Designing a minibinder against a Sphingomonadaceae response regulator

The target is a response regulator receiver domain-containing protein from Sphingomonadaceae.

Target sequence: MLQTHVVAILDDDAPVREALAELLEVAGIAAQTFDSPKAFLSVYDLSRFACVITDVKMPGISGIELLEHLRALHDDVPVIVITSATDPHTRRRAFRAGAFSILAKPIAGQLLLADLKSAMGGGETPERSDAPEQSPRS

Starting binder: MSREERILRAGANLMLTYLIRKYPKEIKEKDEESIIEMFFEILEEQKDYYSEEELEKSKKAFKELIIEYLNQ

Predicted structure:
């Protein structure tokens, strides 16, 4: 059975998308970038990606709407949501939709890499059970 | 440059890219000291993901990157 190790990066901001791709590349993580959910969905297939990193605000549909779509297709691919909005409502919406984690911009590189490692290899969600609402910036 | 140093530099560049877009006033005024302080504050909040050596290398890389950016 083939397993994917490619991470999808969705961000309509080219400099941010490029900086994310560079970080993953130097860390030895294969990545494919997309400037929109439409571009991502044009090549998407079940089990094609090991993890999805998505910004919330993008043209067409939001990253949270994209996450909801993937779950409606019964794909449990880990999705890391990146947002400038850290209020509890946005956080609850993303987790109810099934996000693996929610990270607030600006993101430290080692934090993102740790989340990716957990999402792709650990199988264990970093639950907030030991720290519920202790990181309002997550 | 070692691979680990390249990773730390790429992470610093990601954060610089976010800060440039979040704080356009400070960038327009070429206030590198304020931007460096913002980076250090964010890095301090997330320091558990770094060793002490990684923190120092990340800070050095960021200082080099912001100077390069502002001198373009």
């Amino acid at each position: 059975m083939l397993q994917t190790h490619v991470v999808a990066i969705l961000d309509d901001d080219a400099p941010v998308r490029e900086a994310l791709a560079e970080l993953l590349e130097v860390a030895g993580i294969a990545a494919q970038t997309f400037d929109s959910p439409k571009a991502f969905l044009s090549v998407y297939d079940l089990s094609r990606f090991a993890c999805v990193i998505t910004d919330v605000k993008m043209p067409g549909i939001s990253g949270i709407e994209l996450l909801e779509h993937l779950r409606a297709l019964h794909d449990d691919v880990p999705v890391i949501v990146i947002t400038s909005a850290t209020d509890p409502h946005t956080r609850r919406r993303a987790f109810r939709a099934g996000a693996f984690s929610i990270l607030a911009k600006p993101i430290a590189g080692q934090l993102l890499l740790a989340d990716l490692k957990s999402a792709m290899g650990g199988g264990e969600t970093p639950e907030r059970s030991d720290a519920p609402e202790q990181s309002p910036r997550s | 440059m070692s691979r680990e140093e390249r990773i730390l530099r790429a992470g610093a560049n990601l954060m610089l890219t976010y800060l440039i877009r979040k704080y356009p006033k400070e960038i327009k005024e070429k206030d590198e000291e304020s931007i460096i302080e913002m980076f250090f504050e964010i890095l301090e909040e997330q320091k558990d993901y770094y060793s002490e050596e990684e923190l120092e290398k990340s800070k050095k890389a960021f200082k080099e990157l912001i100077i390069e950016y502002l001198n373009q």

Nothing here is measured: all structures and binding effects are computational predictions.

True or false: p.Arg21Asn/p.Ile42Leu/p.Tyr50Thr weakens predicted binding. True, and greatly, so the starting binder remains the template, the best design so far. On binder helix 1, Asn21 offers target Asp13 only a hydrogen bond where arginine made a salt bridge. Thr50, in a loop, loses tyrosine's contact with target Ala108, while Leu42 still meets target Pro106. Lost charge pairing and reach may both matter.

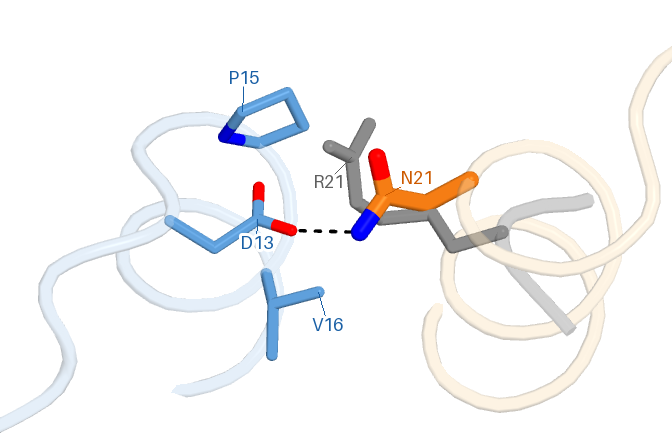
Close-up of p.Arg21Asn with target Asp13, Pro15 and Val16; old side chains are gray, new ones orange and target residues blue. Only one of the repeated predictions is pictured each time, with dashes for its possible hydrogen bonds; the text goes by what most predictions agree on, which may be fewer bonds.

Is predicted binding lower or higher after p.Ile7Met/p.Glu54Ala? Neither; it is essentially the same, and the template stays. On helix 1, Met7 keeps target Ala27 and trades Val26 for Leu113, plausibly an even hydrophobic exchange. Glu54, on helix 4, only grazes target Gln110, so alanine gives up little.

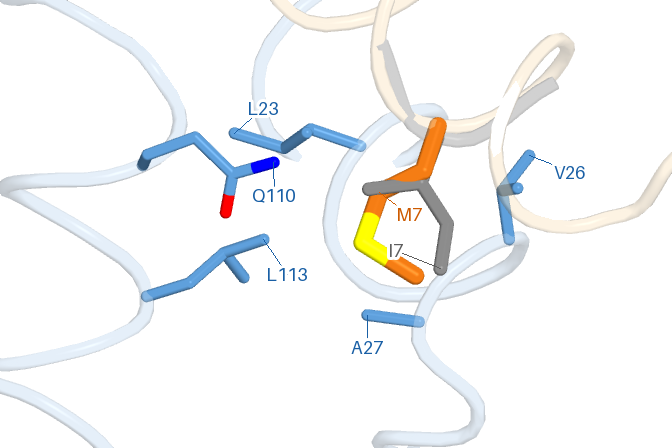
p.Ile7Met with target Leu23, Val26, Ala27, Gln110 and Leu113.

If p.Gly11Ser/p.Leu14Lys were made, would binding suffer? Yes, severely in the prediction, which finds no reliable bound arrangement. In the template's first helix, Leu14 rests on target Ala19 and Leu20, and Gly11 skims target Leu23 and Gly109. A charge on that nonpolar patch is probably costly, though serine may contribute.

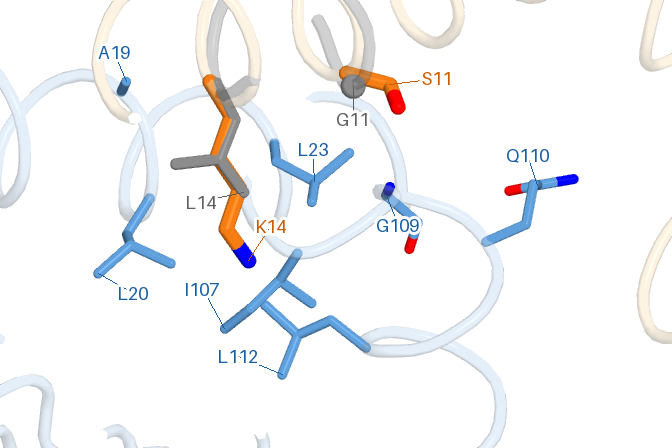
p.Leu14Lys/p.Gly11Ser laid onto the template's pose, with target Ala19, Leu20, Leu23 and Ile107.

Would the p.Ile42Leu/p.Tyr50Ile mutant bind more weakly than the template, or more strongly? Much more weakly, by prediction. Leu42, on helix 3, preserves the contact with target Pro106. Ile50, however, only brushes target Gln110 and Leu111, whereas tyrosine lies against Ala108 and Gln110. The missing ring is a likely cause, although both mutants lacking it also carry Leu42.

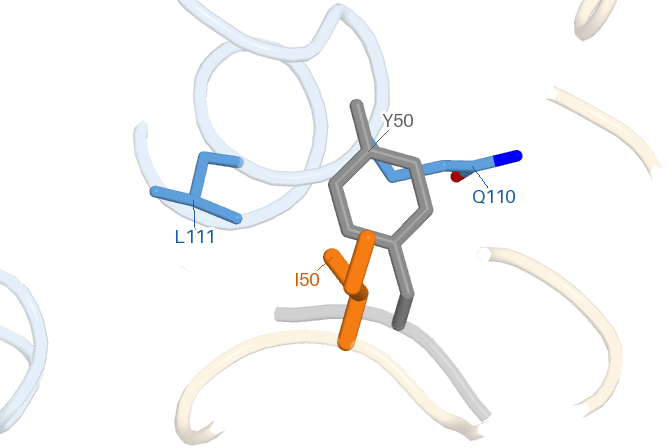
p.Tyr50Ile with target Gln110 and Leu111, the old binder laid onto the new pose.

Should one worry about p.Gly11His/p.Thr17Val/p.Tyr49Phe? Yes, binding is predicted to worsen sharply. His11 adds hydrogen bonds to the target backbone at Ile107 and Gly109, and Val17 retains target Pro15 and Val16. On helix 3, Phe49 keeps target Leu111 but exchanges Gln110 and Ala114 for Ala108. Binder Leu8 and Met15 lose contacts too, suggesting that histidine's bulk displaces helix 1.

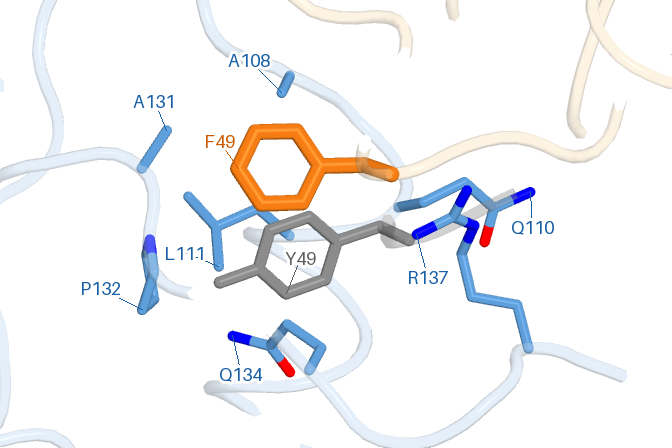
p.Tyr49Phe with target residues including Ala108, Gln110 and Leu111.

Is the p.Ala10Gly/p.Leu19Tyr/p.Tyr49Trp mutant a stronger or weaker binder than the template? Far weaker, as modelled. Gly10 gives up most of alanine's packing on target Glu22 and Leu23, and glycine tends to loosen helices. Tyr19 loses leucine's contact with target Pro106, and Trp49 keeps only target Leu111. All three mutations shed contacts, so none can be singled out.

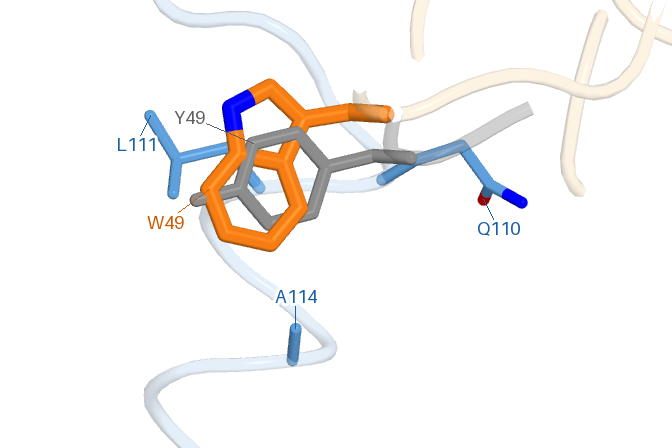
p.Tyr49Trp with target Gln110, Leu111 and Ala114.

True or false: p.Leu8Pro/p.Glu45Ser weakens predicted binding. True, by a wide margin. Pro8 scarcely reaches target Gln110, which leucine lies against, while position 45 on helix 3 has no lasting target contact either way. Proline lacks a backbone amide hydrogen and probably distorts helix 1, consistent with binder Arg3 and Ala10 also losing contacts.

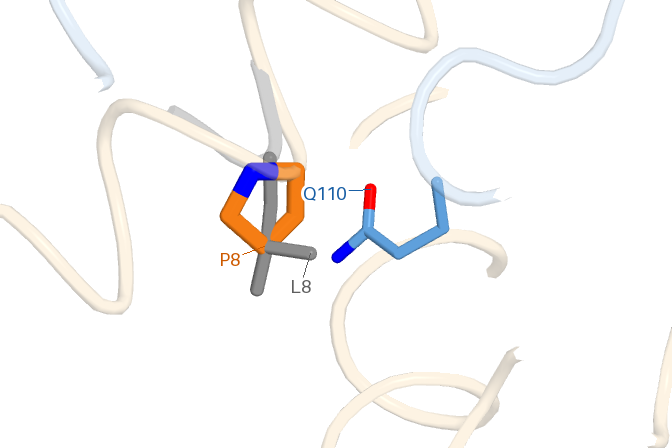
p.Leu8Pro with target Gln110.

Is predicted binding lower or higher after p.Ile7Arg/p.Tyr18Lys? Much lower. Arg7 swaps target Ala27 for Leu113, bringing charge to a hydrophobic spot. Tyr18 on helix 1 spans target Val16, Lys105, Pro106 and Ile107, but lysine holds only Val16. It probably suits this largely nonpolar site poorly and may be repelled by target Lys105.

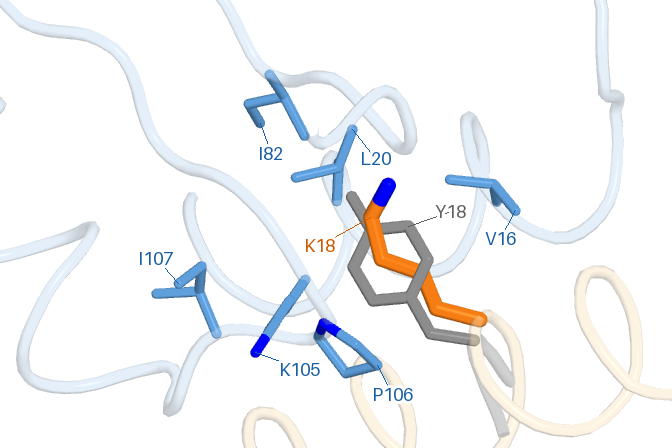
p.Tyr18Lys with target residues including Val16, Lys105, Pro106 and Ile107.

If p.Lys22Glu/p.Asp48Glu were made, would binding suffer? No, it is predicted to improve, and this mutant becomes the template. Binder Lys22, on helix 1, hardly meets target Lys105, whereas glutamate packs against it and forms a salt bridge. Binder Arg21 also switches from target Asp13 to Asp11 and Asp55. Position 48 has no steady target contact before or after, so the charge reversal is the likelier cause.

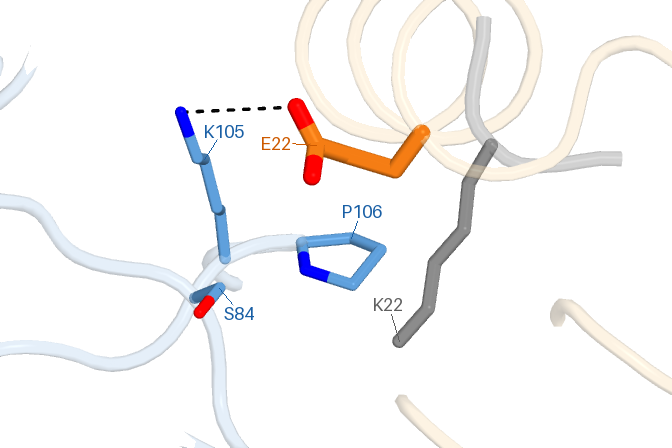
p.Lys22Glu with target Ser84, Lys105 and Pro106.

Would the p.Thr17Pro/p.Leu19Phe/p.Glu22Ser mutant bind more weakly than the template, or more strongly? More weakly, the prediction says. Ser22 forfeits the salt bridge to target Lys105, and Phe19 leaves target Pro106. Pro17 keeps target Pro15 and Val16 but loses Ala19, and may strain helix 1. Any of these could contribute.

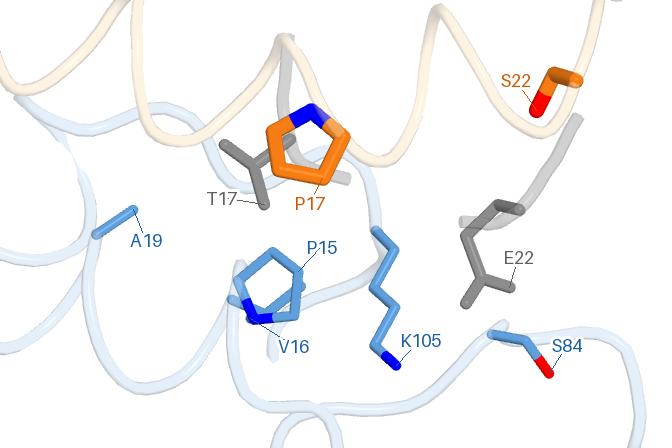
p.Thr17Pro/p.Glu22Ser with target Pro15, Val16, Ala19, Ser84 and Lys105.

Is p.Glu22Arg/p.Glu48Asp/p.Tyr49Lys cause for concern? Yes, predicted binding falls steeply. Arg22 loses target Lys105, as expected of a like charge, and Asp48 stays clear of the target. Lys49 retains target Leu111 but not Gln110 or Ala114, presumably because a flexible charged chain cannot cover the surface that tyrosine does.

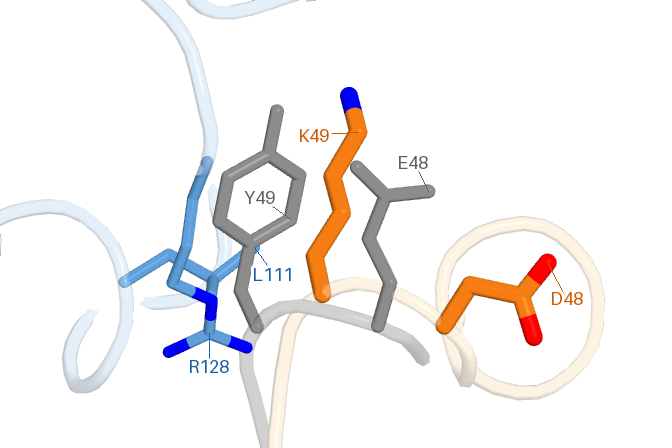
p.Tyr49Lys/p.Glu48Asp with target Leu111 and Arg128, the old binder laid onto the new pose.

Is the p.Arg3Leu/p.Tyr49Lys mutant a stronger or weaker binder than the template? Much weaker, as computed. Early in helix 1, Arg3 hydrogen-bonds to the target backbone at Val26 and Ala27; leucine can only lean on Val26. Lys49 again holds just target Leu111, and binder Gln46 loses its bonds to the target backbone. The repeat casts suspicion on Lys49 without isolating it.

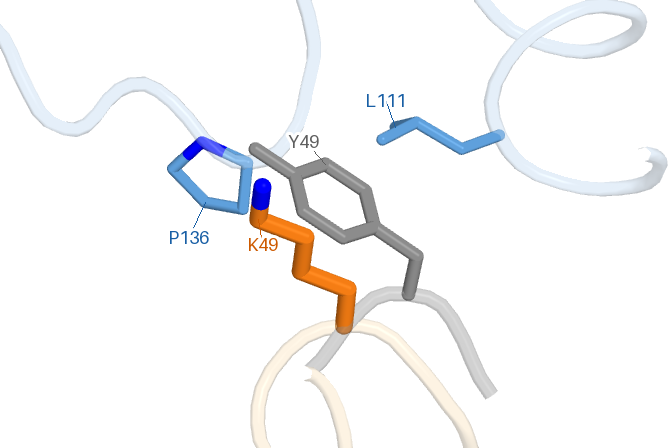
p.Tyr49Lys with target Leu111 and Pro136, the old binder laid onto the new pose.

True or false: p.Leu14Val/p.Glu22Tyr/p.Tyr23Glu weakens predicted binding. True, and the template stands. Val14 keeps target Ala19 and Leu20 and adds Leu23, so its contacts do not explain the drop. More plausibly, it comes from Tyr22 replacing the salt bridge to target Lys105 with a hydrogen bond, or from Glu23, in a loop, losing tyrosine's packing on target Pro106.

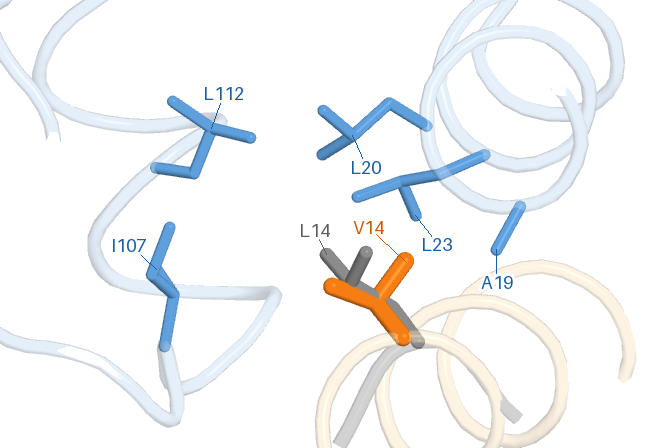
p.Leu14Val with target Ala19, Leu20, Leu23, Ile107 and Leu112.

Is predicted binding lower or higher after p.Ile7Arg/p.Gln46Ile? Lower. Arg7 again trades target Ala27 for Leu113, and binder Arg3 loses its hydrogen bonds nearby. On helix 3, isoleucine cannot reproduce glutamine's hydrogen bonds to the target backbone at Pro106 and Ala108, and it also loses Leu111. Either mutation could be responsible.

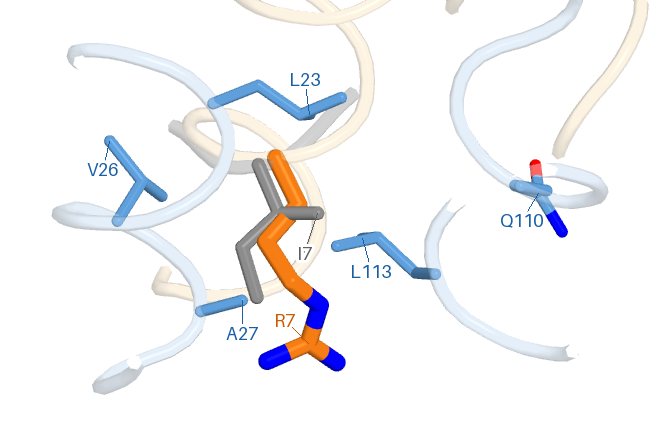
p.Ile7Arg with target Leu23, Val26, Ala27, Gln110 and Leu113.

If p.Arg3Asp/p.Gly11Val were made, would binding suffer? Yes, according to the prediction. Short, acidic Asp3 loses arginine's bonds to the target backbone. Val11 presses on target Leu23 and Gly109, but binder Leu8, Ala10 and Met15 each lose a contact, suggesting that a side chain here wedges the helix away.

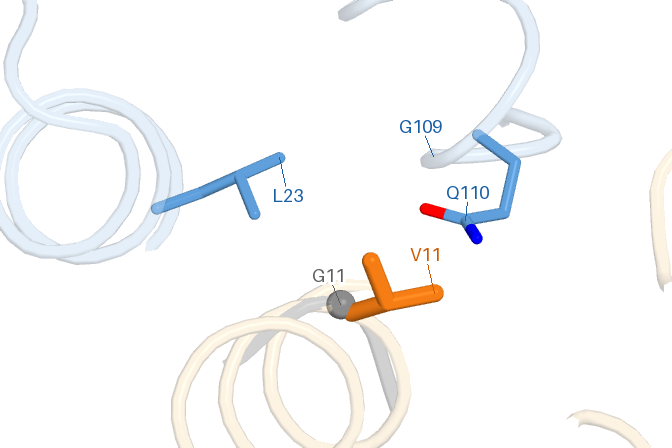
p.Gly11Val with target Leu23, Gly109 and Gln110.

Would the p.Ala10Arg/p.Gly11Leu mutant bind more weakly than the template, or more strongly? More weakly in the model. Arg10 adds target Val26 and a salt bridge to target Glu22, and Leu11 reaches target Leu23, Gly109, Gln110 and Leu113. Yet binder Leu8 loses its packing and binder Gln46 its hydrogen bonds. The added bulk may disturb the overall fit.

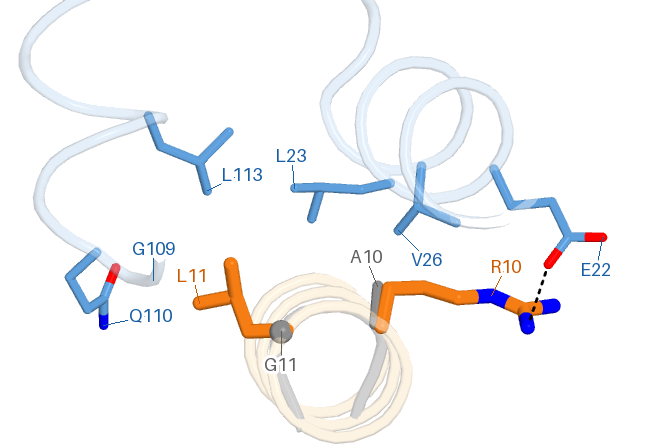
p.Ala10Arg/p.Gly11Leu with target Glu22, Leu23, Gly109 and Leu113, the old binder laid onto the new pose.

Should one worry about p.Met15Phe/p.Tyr18Leu/p.Leu19Ala? No, these helix 1 mutations are predicted to enhance binding, and they join the template. Phe15 covers target Pro106 and Ile107, where methionine meets Ile107 and Ala108. Leu18 keeps all of tyrosine's partners, and Ala19 still touches target Pro106. Binder Arg21 returns to target Asp13, and binder Glu22 gains target Ser84. The smaller neighbours may make room for the new ring, though no mutation is tested alone.

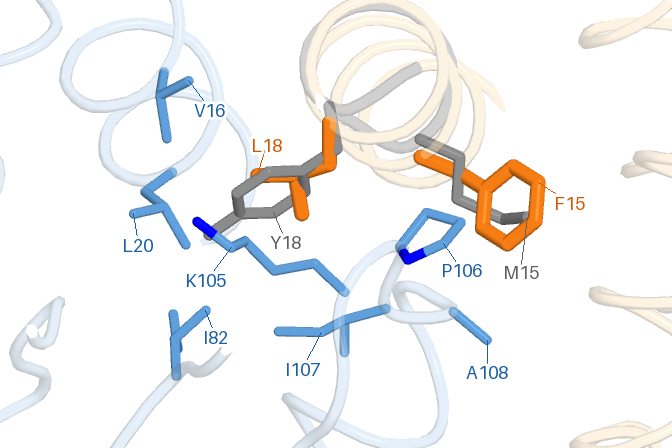
p.Tyr18Leu/p.Met15Phe with target residues including Val16, Lys105, Pro106, Ile107 and Ala108.

Is the p.Phe15Trp/p.Tyr49Trp mutant a stronger or weaker binder than the template? Weaker, by prediction. Trp15 keeps target Pro106 and Ile107, but Trp49 again holds only target Leu111. Binder Ile42, Leu43 and Gln46 each lose a contact, so the larger rings may push helix 3 outward.

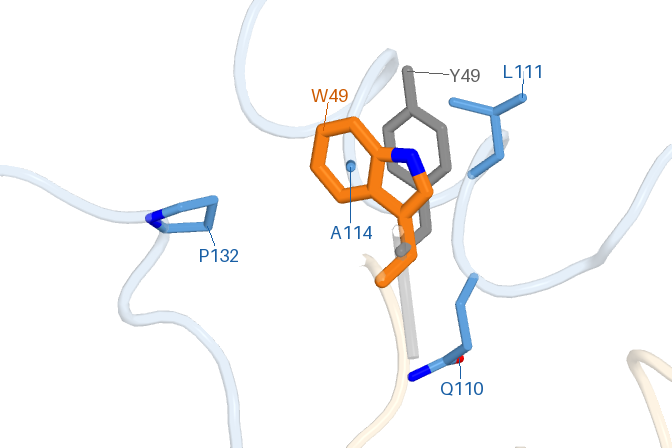
p.Tyr49Trp with target Gln110, Leu111, Ala114 and Pro132.

True or false: p.Thr17Val/p.Gln46Lys weakens predicted binding. False; it barely shifts, and the template stays. Val17, similar in shape to threonine, keeps target Pro15 and Val16. Lys46 retains only packing on target Ala108, losing glutamine's hydrogen bonds. The contacts do not explain why this costs so little; those bonds may be dispensable, or valine may compensate.

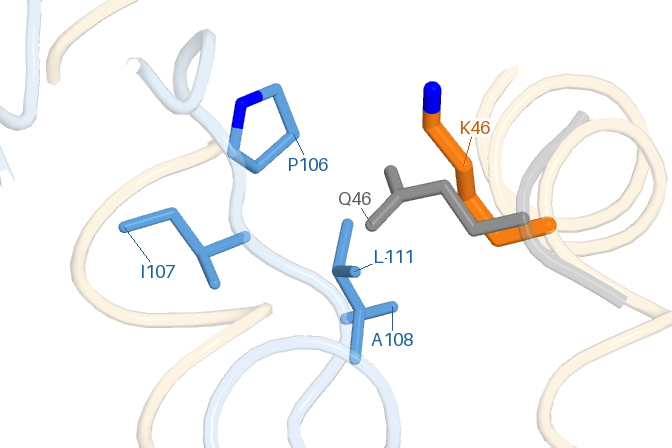
p.Gln46Lys with target Pro106, Ile107, Ala108 and Leu111.

The best design overall carries p.Met15Phe/p.Tyr18Leu/p.Leu19Ala/p.Lys22Glu/p.Asp48Glu. It is predicted to bind better than the starting binder, with a confidently modelled interface.

Final binder: MSREERILRAGANLFLTLAIREYPKEIKEKDEESIIEMFFEILEEQKEYYSEEELEKSKKAFKELIIEYLNQ

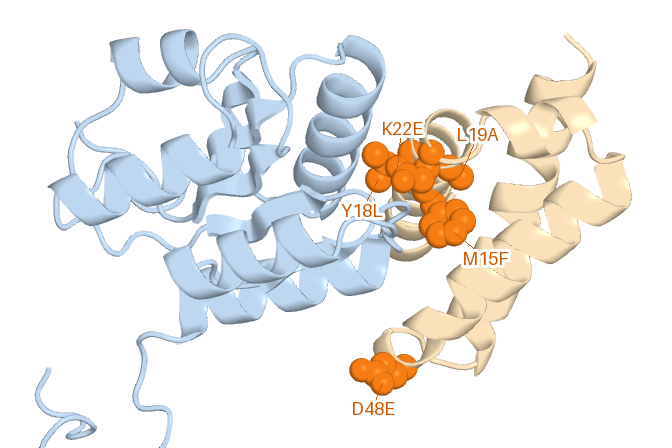
The whole final complex, with the target pale blue, the binder pale orange and side chains that differ from the start as orange spheres.

The predictions favor a largely nonpolar face on binder helix 1: isoleucine or methionine at 7 near target Ala27, Leu8 on target Gln110, Leu14 on target Ala19 and Leu20, and Phe15, Leu18 and Ala19 around target Pro106. Binder Ala10 and Gly11 seem best left small, and position 17 appears to accept threonine or valine. At the polar edge, they favor binder Arg21 beside target Asp13 and binder Glu22 beside target Lys105 and Ser84. Binder Tyr49 and Tyr50 cover the target's surface from Ala108 to Ala114, and no mutant replacing either keeps pace; the need for binder Gln46 is less certain.

Although the mutations always come in combination, the predictions argue against proline in helix 1, positive charge at binder positions 7, 14, 18, 22 or 49, large rings at 19, and filling the space at 11 merely to add contacts.